# Fitting a nanobody to the anti-sigma-F factor Fin

How can one binder satisfy a surface where oily leucines and valines lie among charged side chains and exposed backbone? Burying hydrocarbon is favorable, but each polar group stripped of water needs a new partner. That is the problem posed by this site on the anti-sigma-F factor Fin from Alicyclobacillus. Every structure and outcome here is computed, not measured.

Target sequence: MRFEYVCRYCRQKIGAVENPRWSLGDAMERLGLHHLDPDHQQDVIRPREDQIEIQTVCDTCEQAVARHPELLLEGSIIQ

Starting nanobody: EVQLVESGGGLVKPGGSLRLSCAASGFSVDSVIMAWFRQAPGKEREFVSAINSGGIIRYARSVKGRFTISRDNAKNSLYLQMNSLRAEDTAVYYCAALVRYYRGGGRIAHVYWGQGTLVTVSS

Modelled complex:
Amino acid sequence: MRFEYVCRYCRQKIGAVENPRWSLGDAMERLGLHHLDPDHQQDVIRPREDQIEIQTVCDTCEQAVARHPELLLEGSIIQ
Amino acid sequence: EVQLVESGGGLVKPGGSLRLSCAASGFSVDSVIMAWFRQAPGKEREFVSAINSGGIIRYARSVKGRFTISRDNAKNSLYLQMNSLRAEDTAVYYCAALVRYYRGGGRIAHVYWGQGTLVTVSS
């Protein structure tokens, strides 16, 4: 199963992990995703056609949020 | 588990003061961007104030000079001191944080929100 880390704001690919033997449960444990509460898991873990996306924030967008904290609101898509 | 819990809301007359608290768990308040937002009935949630990990502070124009954001690393809490309160300050106030995790093959960062605390300013 392939997992891709994608910035929620700019959609930049940050990294990926692929292991054909992992179930979703195996991946959640190894990637530390099981520590998120259930509501945040649904927001962060997004099934796609051929992989699972893990929503995150890249360094560039984190710097933008530091300058413009109003960007913390969900649904603010900068690019 | 990350958790943010706001408290300190209440009913206050115009010109009065309140101090809001946001107790954080699962991360250190001095390591992340933290902010206060508010939402009045029937309106969109709006920015109030923020502090980043380096101590840089921002305020919305409508509250600058009246509100003061601060944090207490020992109590792992974020505060908003609200002075000279006005009727337009009536809202549910929310604490927010951008929390980072490093796991396995990548980094996870997520915005967390508290449940909110109600502030009512009424003559």
């Amino acid at each position: 199963m392939r997992f891709e880390y994608v910035c929620r704001y700019c959609r930049q690919k940050i990294g990926a992990v692929e292991n054909p033997r992992w179930s979703l449960g195996d991946a959640m444990e190894r990637l530390g995703l099981h520590h998120l509460d259930p509501d945040h898991q649904q927001d962060v873990i997004r099934p796609r056609e051929d992989q699972i996306e893990i929503q995150t924030v890249c360094d560039t967008c984190e710097q933008a949020v530091a300058r413009h904290p109003e960007l913390l609101l969900e649904g603010s898509i900068i690019q | 588990e990350v958790q943010l819990v706001e408290s300190g809301g209440g009913l206050v007359k115009p010109g009065g003061s309140l101090r809001l608290s946001c107790a954080a768990s699962g991360f250190s308040v001095d390591s992340v961007i933290m902010a206060w937002f508010r939402q009045a009935p029937g309106k969109e949630r709006e920015f109030v104030s923020a502090i980043n990990s380096g101590g840089i502070i921002r305020y919305a124009r409508s509250v600058k000079g009246r509100f003061t954001i601060s944090r207490d690393n020992a109590k792992n809490s974020l505060y908003l001191q609200m002075n000279s309160l006005r009727a337009e300050d009536t809202a549910v106030y929310y604490c927010a944080a951008l929390v980072r995790y490093y796991r396995g093959g990548g980094r996870i960062a997520h915005v967390y929100w508290g449940q909110g605390t109600l502030v009512t300013v009424s003559s």

Each variant is compared with the parent sequence, meaning the best design so far. Numbering is sequential along each chain, not by antibody convention. Target residues are marked as Fin's, and all others belong to the binder, whose variable loops are CDR1, CDR2 and CDR3.

## Variant 1

Q: Were the binder to carry Ile33 to Leu, Val99 to Ala, Gly106 to Ile and Ile108 to Val, how would it fare?

A: Likely worse than the parent sequence. In the parent, CDR1's Ile33 rests against Fin's Val65 and Ala66, and CDR3's Ile108 against Fin's Leu33, while the other two positions make little or no contact. The variant yields no reliable pose, so the cause is unclear.

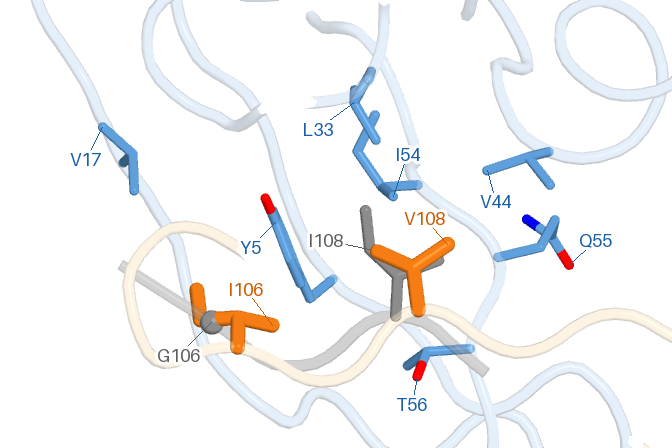
Ile108 to Val and Gly106 to Ile near Fin's Tyr5 and Leu33, with old side chains gray, new ones orange and target residues blue. Only one of the repeated predictions is pictured each time, with dashes for its possible hydrogen bonds; the text counts only contacts that most of the models share.

## Variant 2

Q: Is the Val111 to Ile variant worse at binding than the parent sequence?

A: No, it is predicted to be better. This CDR3 valine touches Fin's Leu72, and isoleucine, one carbon larger, also reaches Fin's Gly75 and Ser76. It probably fills spare room, and new hydrogen bonds form elsewhere in the loop. Ile111 is carried forward.

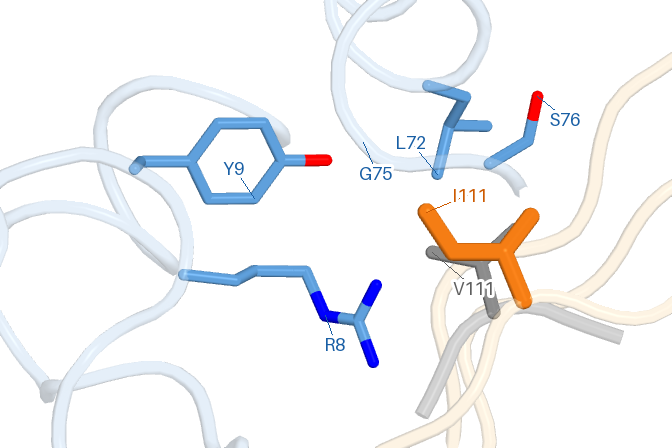
Val111 to Ile beside Fin's Leu72, Gly75 and Ser76.

## Variant 3

Q: If Asn52 to Asp, Ser53 to Lys, Arg103 to Leu and Gly106 to Arg went in, would the complex be more or less stable?

A: More stable, by prediction. In CDR3, Leu103 trades a hydrogen bond for packing against Fin's Leu33 and Leu36, a plausible match of oily surfaces. Arg106 reaches Fin's Tyr5, Val17 and Ala16 backbone, while the two CDR2 residues only graze the target. No change can be credited alone, and all four are kept.

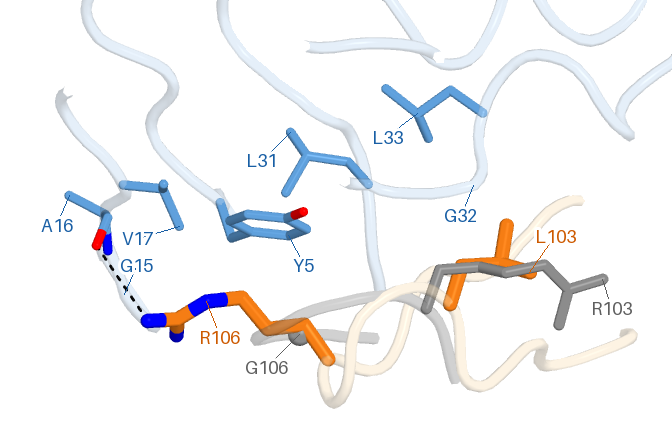
Arg103 to Leu and Gly106 to Arg near Fin's Tyr5, Ala16 and Leu33.

## Variant 4

Q: How would a binder with Ile33 to Val, Tyr101 to Trp, Leu103 to Asn and Ala109 to Glu fare?

A: Likely far worse, with no dependable pose. The parent's Leu103 lies against Fin's Leu33 and Leu36, and Ala109 against Fin's Thr56 and Val57. Polar or charged replacements may be costly to bury there, though the other changes could also contribute.

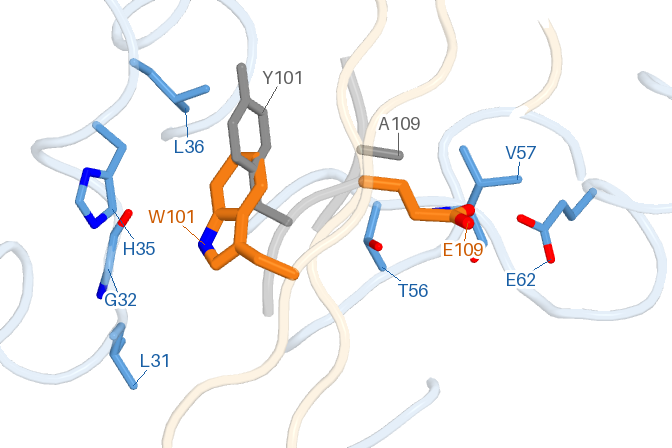
Ala109 to Glu and Tyr101 to Trp near Fin's Leu36, Thr56 and Val57.

## Variant 5

Q: Does the Ile111 to Pro variant bind worse than the parent sequence?

A: Yes, it is predicted to. Proline touches Fin's Arg8 but gives up Fin's Leu72, Gly75 and Ser76. Its ring also constrains the backbone, which may explain why other CDR3 contacts rearrange.

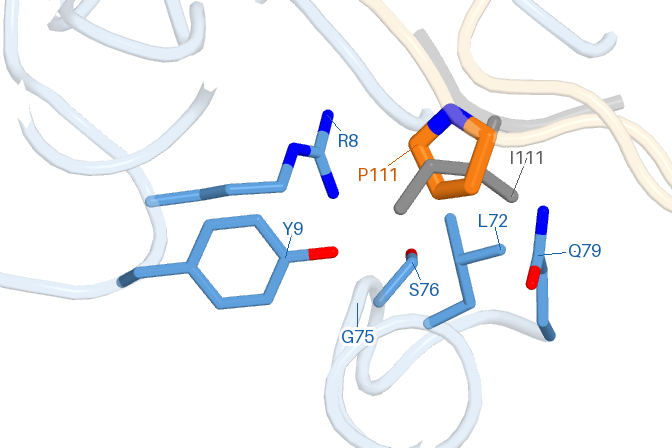
Ile111 to Pro near Fin's Arg8, Leu72 and Ser76.

## Variant 6

Q: Would Arg100 to His and Gly104 to Gln make the complex more or less stable?

A: More stable, as modelled. His100 replaces a salt bridge to Fin's Glu62 with a hydrogen bond, and Gln104 settles against Fin's Leu31, which glycine only brushed. The added packing may help, but the two effects are not separated. Both CDR3 changes join the parent sequence.

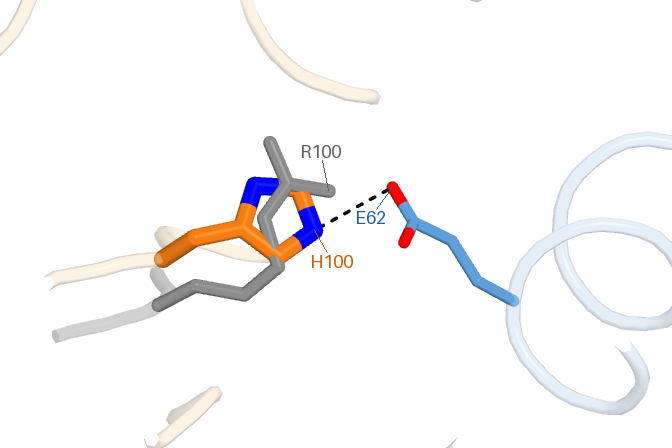
Arg100 to His beside Fin's Glu62.

## Variant 7

Q: Were the binder to carry Lys53 to Arg and Arg106 to Ile, how would it compare?

A: Likely worse. Either residue at 53 forms a salt bridge with Fin's Glu62. Ile106, however, loses Fin's Tyr5 and has no side-chain donor for Fin's Ala16 backbone, making it the likelier cause. His100 also loses its hydrogen bond.

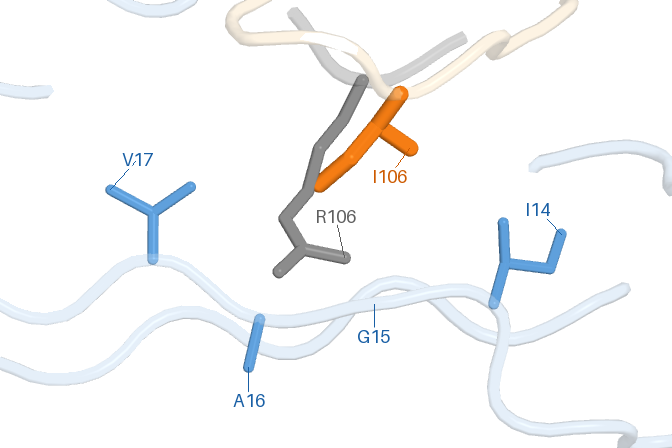
Arg106 to Ile near Fin's Ala16 and Val17, with the old binder laid onto the new pose.

## Variant 8

Q: Is the variant with Arg58 to Tyr and Ile111 to Val worse at binding?

A: Yes, far worse in the prediction. CDR2's Arg58 hydrogen-bonds to the backbone of Fin's Ala66 and Arg67, and tyrosine keeps only the first bond. Val111 loses Fin's Gly75, undoing an earlier gain. These modest losses do not fully explain so large a drop.

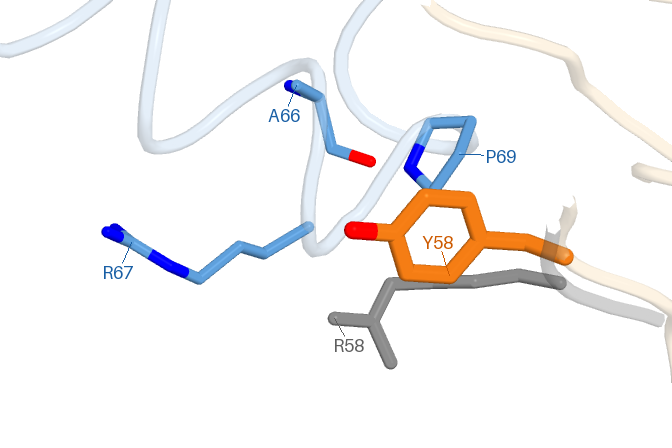
Arg58 to Tyr beside Fin's Ala66, Arg67 and Pro69.

## Variant 9

Q: If Arg107 to His and Ile108 to Leu went in, would the complex be more or less stable?

A: About equally stable, by prediction, so the parent stays. His107 loses all steady contact, including salt bridges to Fin's Asp59 and Glu62, while Leu108 keeps Fin's Tyr5 and adds Fin's Thr56. Either the packing compensates or those bridges are worth little, as is common where water competes.

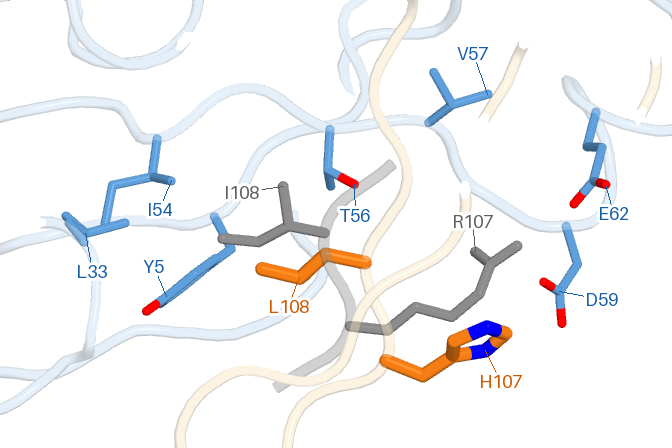
Ile108 to Leu and Arg107 to His near Fin's Thr56, Asp59 and Glu62.

## Variant 10

Q: How would the binder fare with Ile33 to Leu and Arg58 to Lys?

A: Likely worse. Leu33 keeps the same partners, but Lys58 loses both hydrogen bonds to Fin's backbone, the pose shifts, and Lys53 loses its salt bridge. Charge alone may not replace arginine's several hydrogen-bond donors.

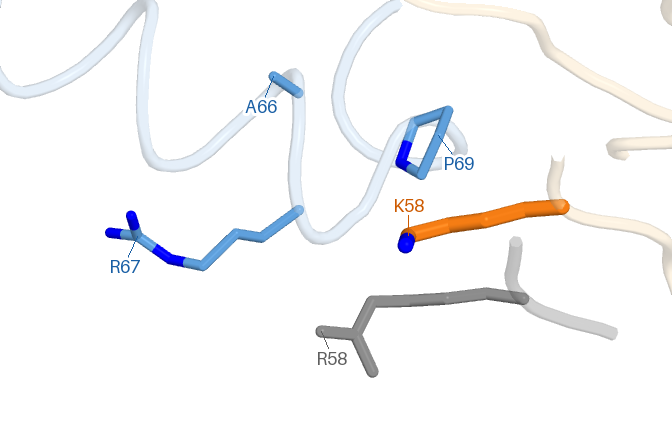
Arg58 to Lys beside Fin's Ala66, Arg67 and Pro69.

## Variant 11

Q: Is binding worse with Ile33 to Val, Arg58 to Tyr, Leu98 to Lys and Leu103 to Met?

A: Yes, it is expected to be far worse, and no trustworthy pose emerges. CDR3's Leu98 sits near Fin's Val57 and Leu72, where lysine might bury a charge. Replacing Arg58 is another suspect.

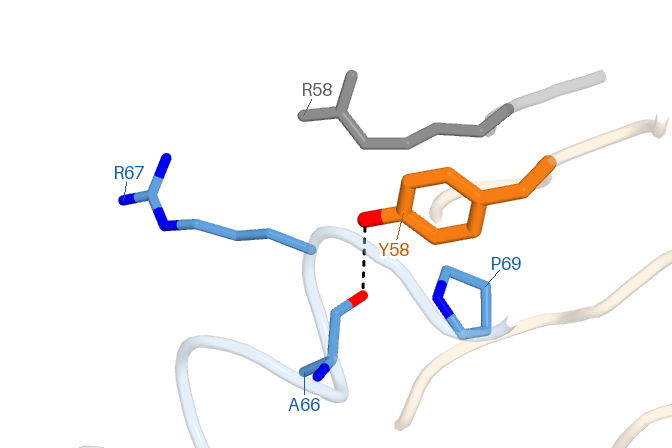
Arg58 to Tyr near Fin's Ala66, Arg67 and Pro69.

## Variant 12

Q: Would Ile33 to Arg and Asp52 to Leu leave the complex more or less stable?

A: Far less stable, as computed. Ile33 covers Fin's Val65 and Ala66, a nonpolar patch that probably suits arginine poorly, while Asp52 only skims Fin's Ala66. Without a reliable pose, this remains inference.

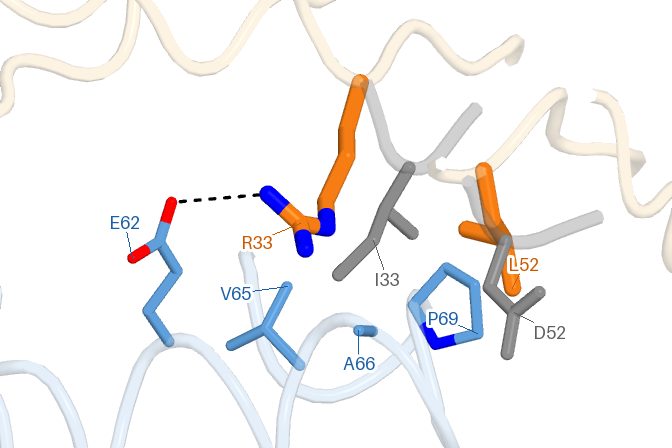
Ile33 to Arg and Asp52 to Leu near Fin's Val65 and Ala66.

## Variant 13

Q: Were the binder to carry Arg58 to Asp and Arg106 to Ile, how would it fare?

A: Likely worse. Both arginines donate hydrogen bonds to Fin's backbone, which neither new side chain can do. Ile106 still meets Fin's Tyr5, but short Asp58 scarcely reaches Fin's Arg67 and Pro69. Both changes may contribute.

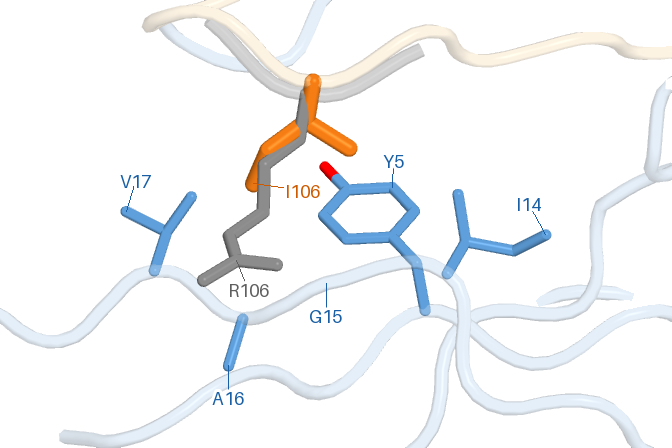
Arg106 to Ile near Fin's Tyr5 and Gly15, with the old binder laid onto the new pose.

## Variant 14

Q: Is the variant with Ile108 to Met and Tyr112 to Ser worse at binding?

A: No, it is predicted to be better. Flexible Met108 touches Fin's Thr56 as well as Tyr5, and Leu98 gains Fin's Val57, Glu62 and Leu72. This packing apparently outweighs Ser112 leaving Fin's His40 and Arg107 losing several polar contacts. Both CDR3 changes are kept.

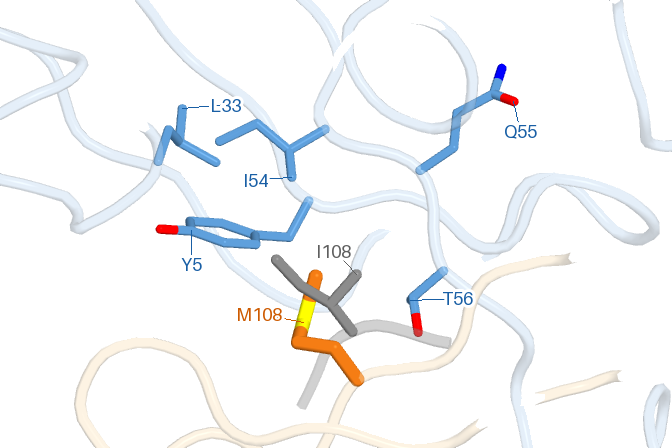
Ile108 to Met beside Fin's Tyr5 and Thr56.

## Variant 15

Q: If Gln104 to Gly and Met108 to Val went in, would the complex be more or less stable?

A: Less stable, as modelled. Glycine nearly loses Fin's Leu31, and Val108 exchanges Fin's Thr56 for Fin's Val44 and Ile54. Leu98 also loses its recent gains, suggesting that the smaller residues reseat the loop less favorably.

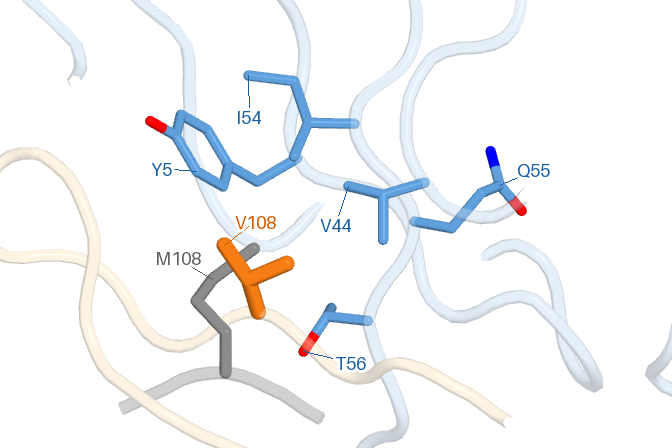
Met108 to Val near Fin's Val44, Ile54 and Thr56.

## Variant 16

Q: How would a binder carrying Lys53 to Gln and Tyr101 to Asn fare?

A: Likely far worse. CDR3's Tyr101 lies against Fin's Leu36 and His40 and hydrogen-bonds to the latter, whereas the smaller asparagine makes no lasting contact. Gln53 reduces the salt bridge with Fin's Glu62 to a hydrogen bond. Either loss could matter.

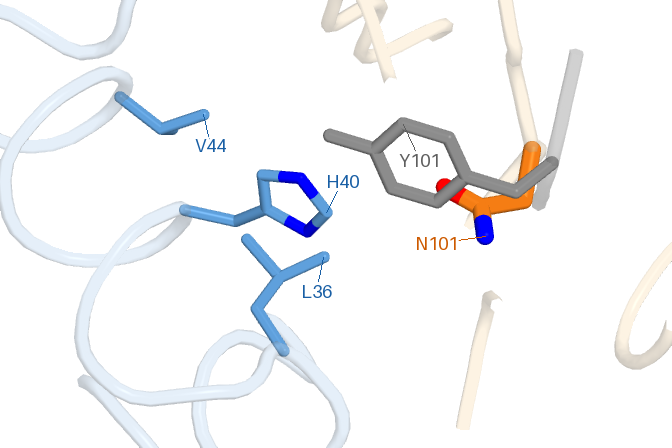
Tyr101 to Asn near Fin's Leu36 and His40.

## Variant 17

Q: Is binding worse with Leu98 to Tyr, Arg106 to Gln, Arg107 to Gly and Ala109 to Lys?

A: Yes, far worse by prediction, with no dependable pose. Leu98 and Ala109 both sit against Fin's Val57, and Ala109's backbone bonds to Fin's Thr56. Larger residues may crowd this spot, although no change is isolated.

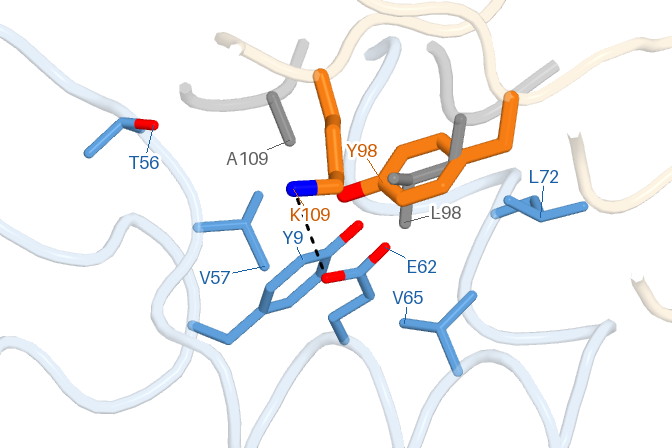
Ala109 to Lys and Leu98 to Tyr near Fin's Thr56, Val57 and Leu72.

## Variant 18

Q: Would Asp52 to Asn and Leu103 to Arg make the complex more or less stable?

A: Less stable, as computed. Position 52 hardly meets the target either way. Arg103 exchanges Fin's Leu33 for Fin's Leu31, while Arg58 and Leu98 lose contacts. Leucine probably suits this oily stretch better.

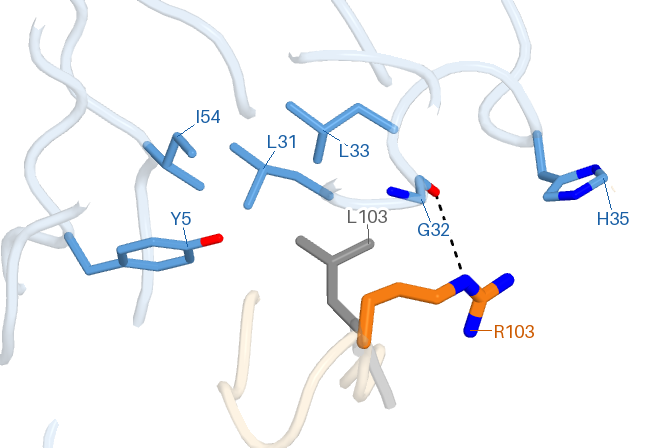
Leu103 to Arg near Fin's Leu31, Gly32 and Leu33.

## The resulting design

Variant 14 is the best overall and is predicted to bind far better than the start. It combines Asp52, Lys53, His100, Leu103, Gln104, Arg106, Met108, Ile111 and Ser112.

Final sequence: EVQLVESGGGLVKPGGSLRLSCAASGFSVDSVIMAWFRQAPGKEREFVSAIDKGGIIRYARSVKGRFTISRDNAKNSLYLQMNSLRAEDTAVYYCAALVHYYLQGRRMAHISWGQGTLVTVSS

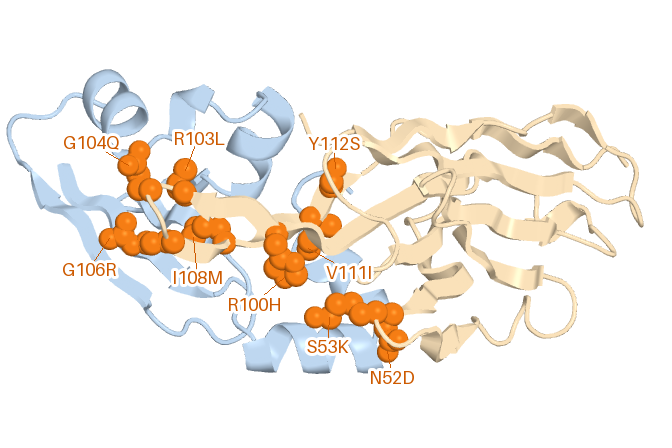
The final complex, with Fin pale blue, the binder pale orange and side chains that differ from the start as orange spheres.

## What Fin wants from a binder

The predictions favor well-fitted nonpolar packing from CDR3: Leu98 and small Ala109 at Fin's Val57, Tyr101 at Fin's Leu36 and His40, Leu103 at Fin's Leu33, Met108 at Fin's Tyr5, and Ile111 at Fin's Leu72. Only position 111 is tested alone. Ile33 and the unvaried framework residues Phe37, Phe47 and Trp113 extend the packing along Fin's stretch from Val65 to Ile78.

Among polar contacts, they favor arginine at 58 for Fin's backbone, Lys53 and His100 for Fin's Glu62, and a long arginine at 106. The salt bridges of Arg107 appear more dispensable.

They argue against proline or valine at 111 and, less certainly because the changes come in groups, against replacing Ile33 or Arg58, shrinking Tyr101, making 103 polar, or adding bulk or charge at 98 and 109.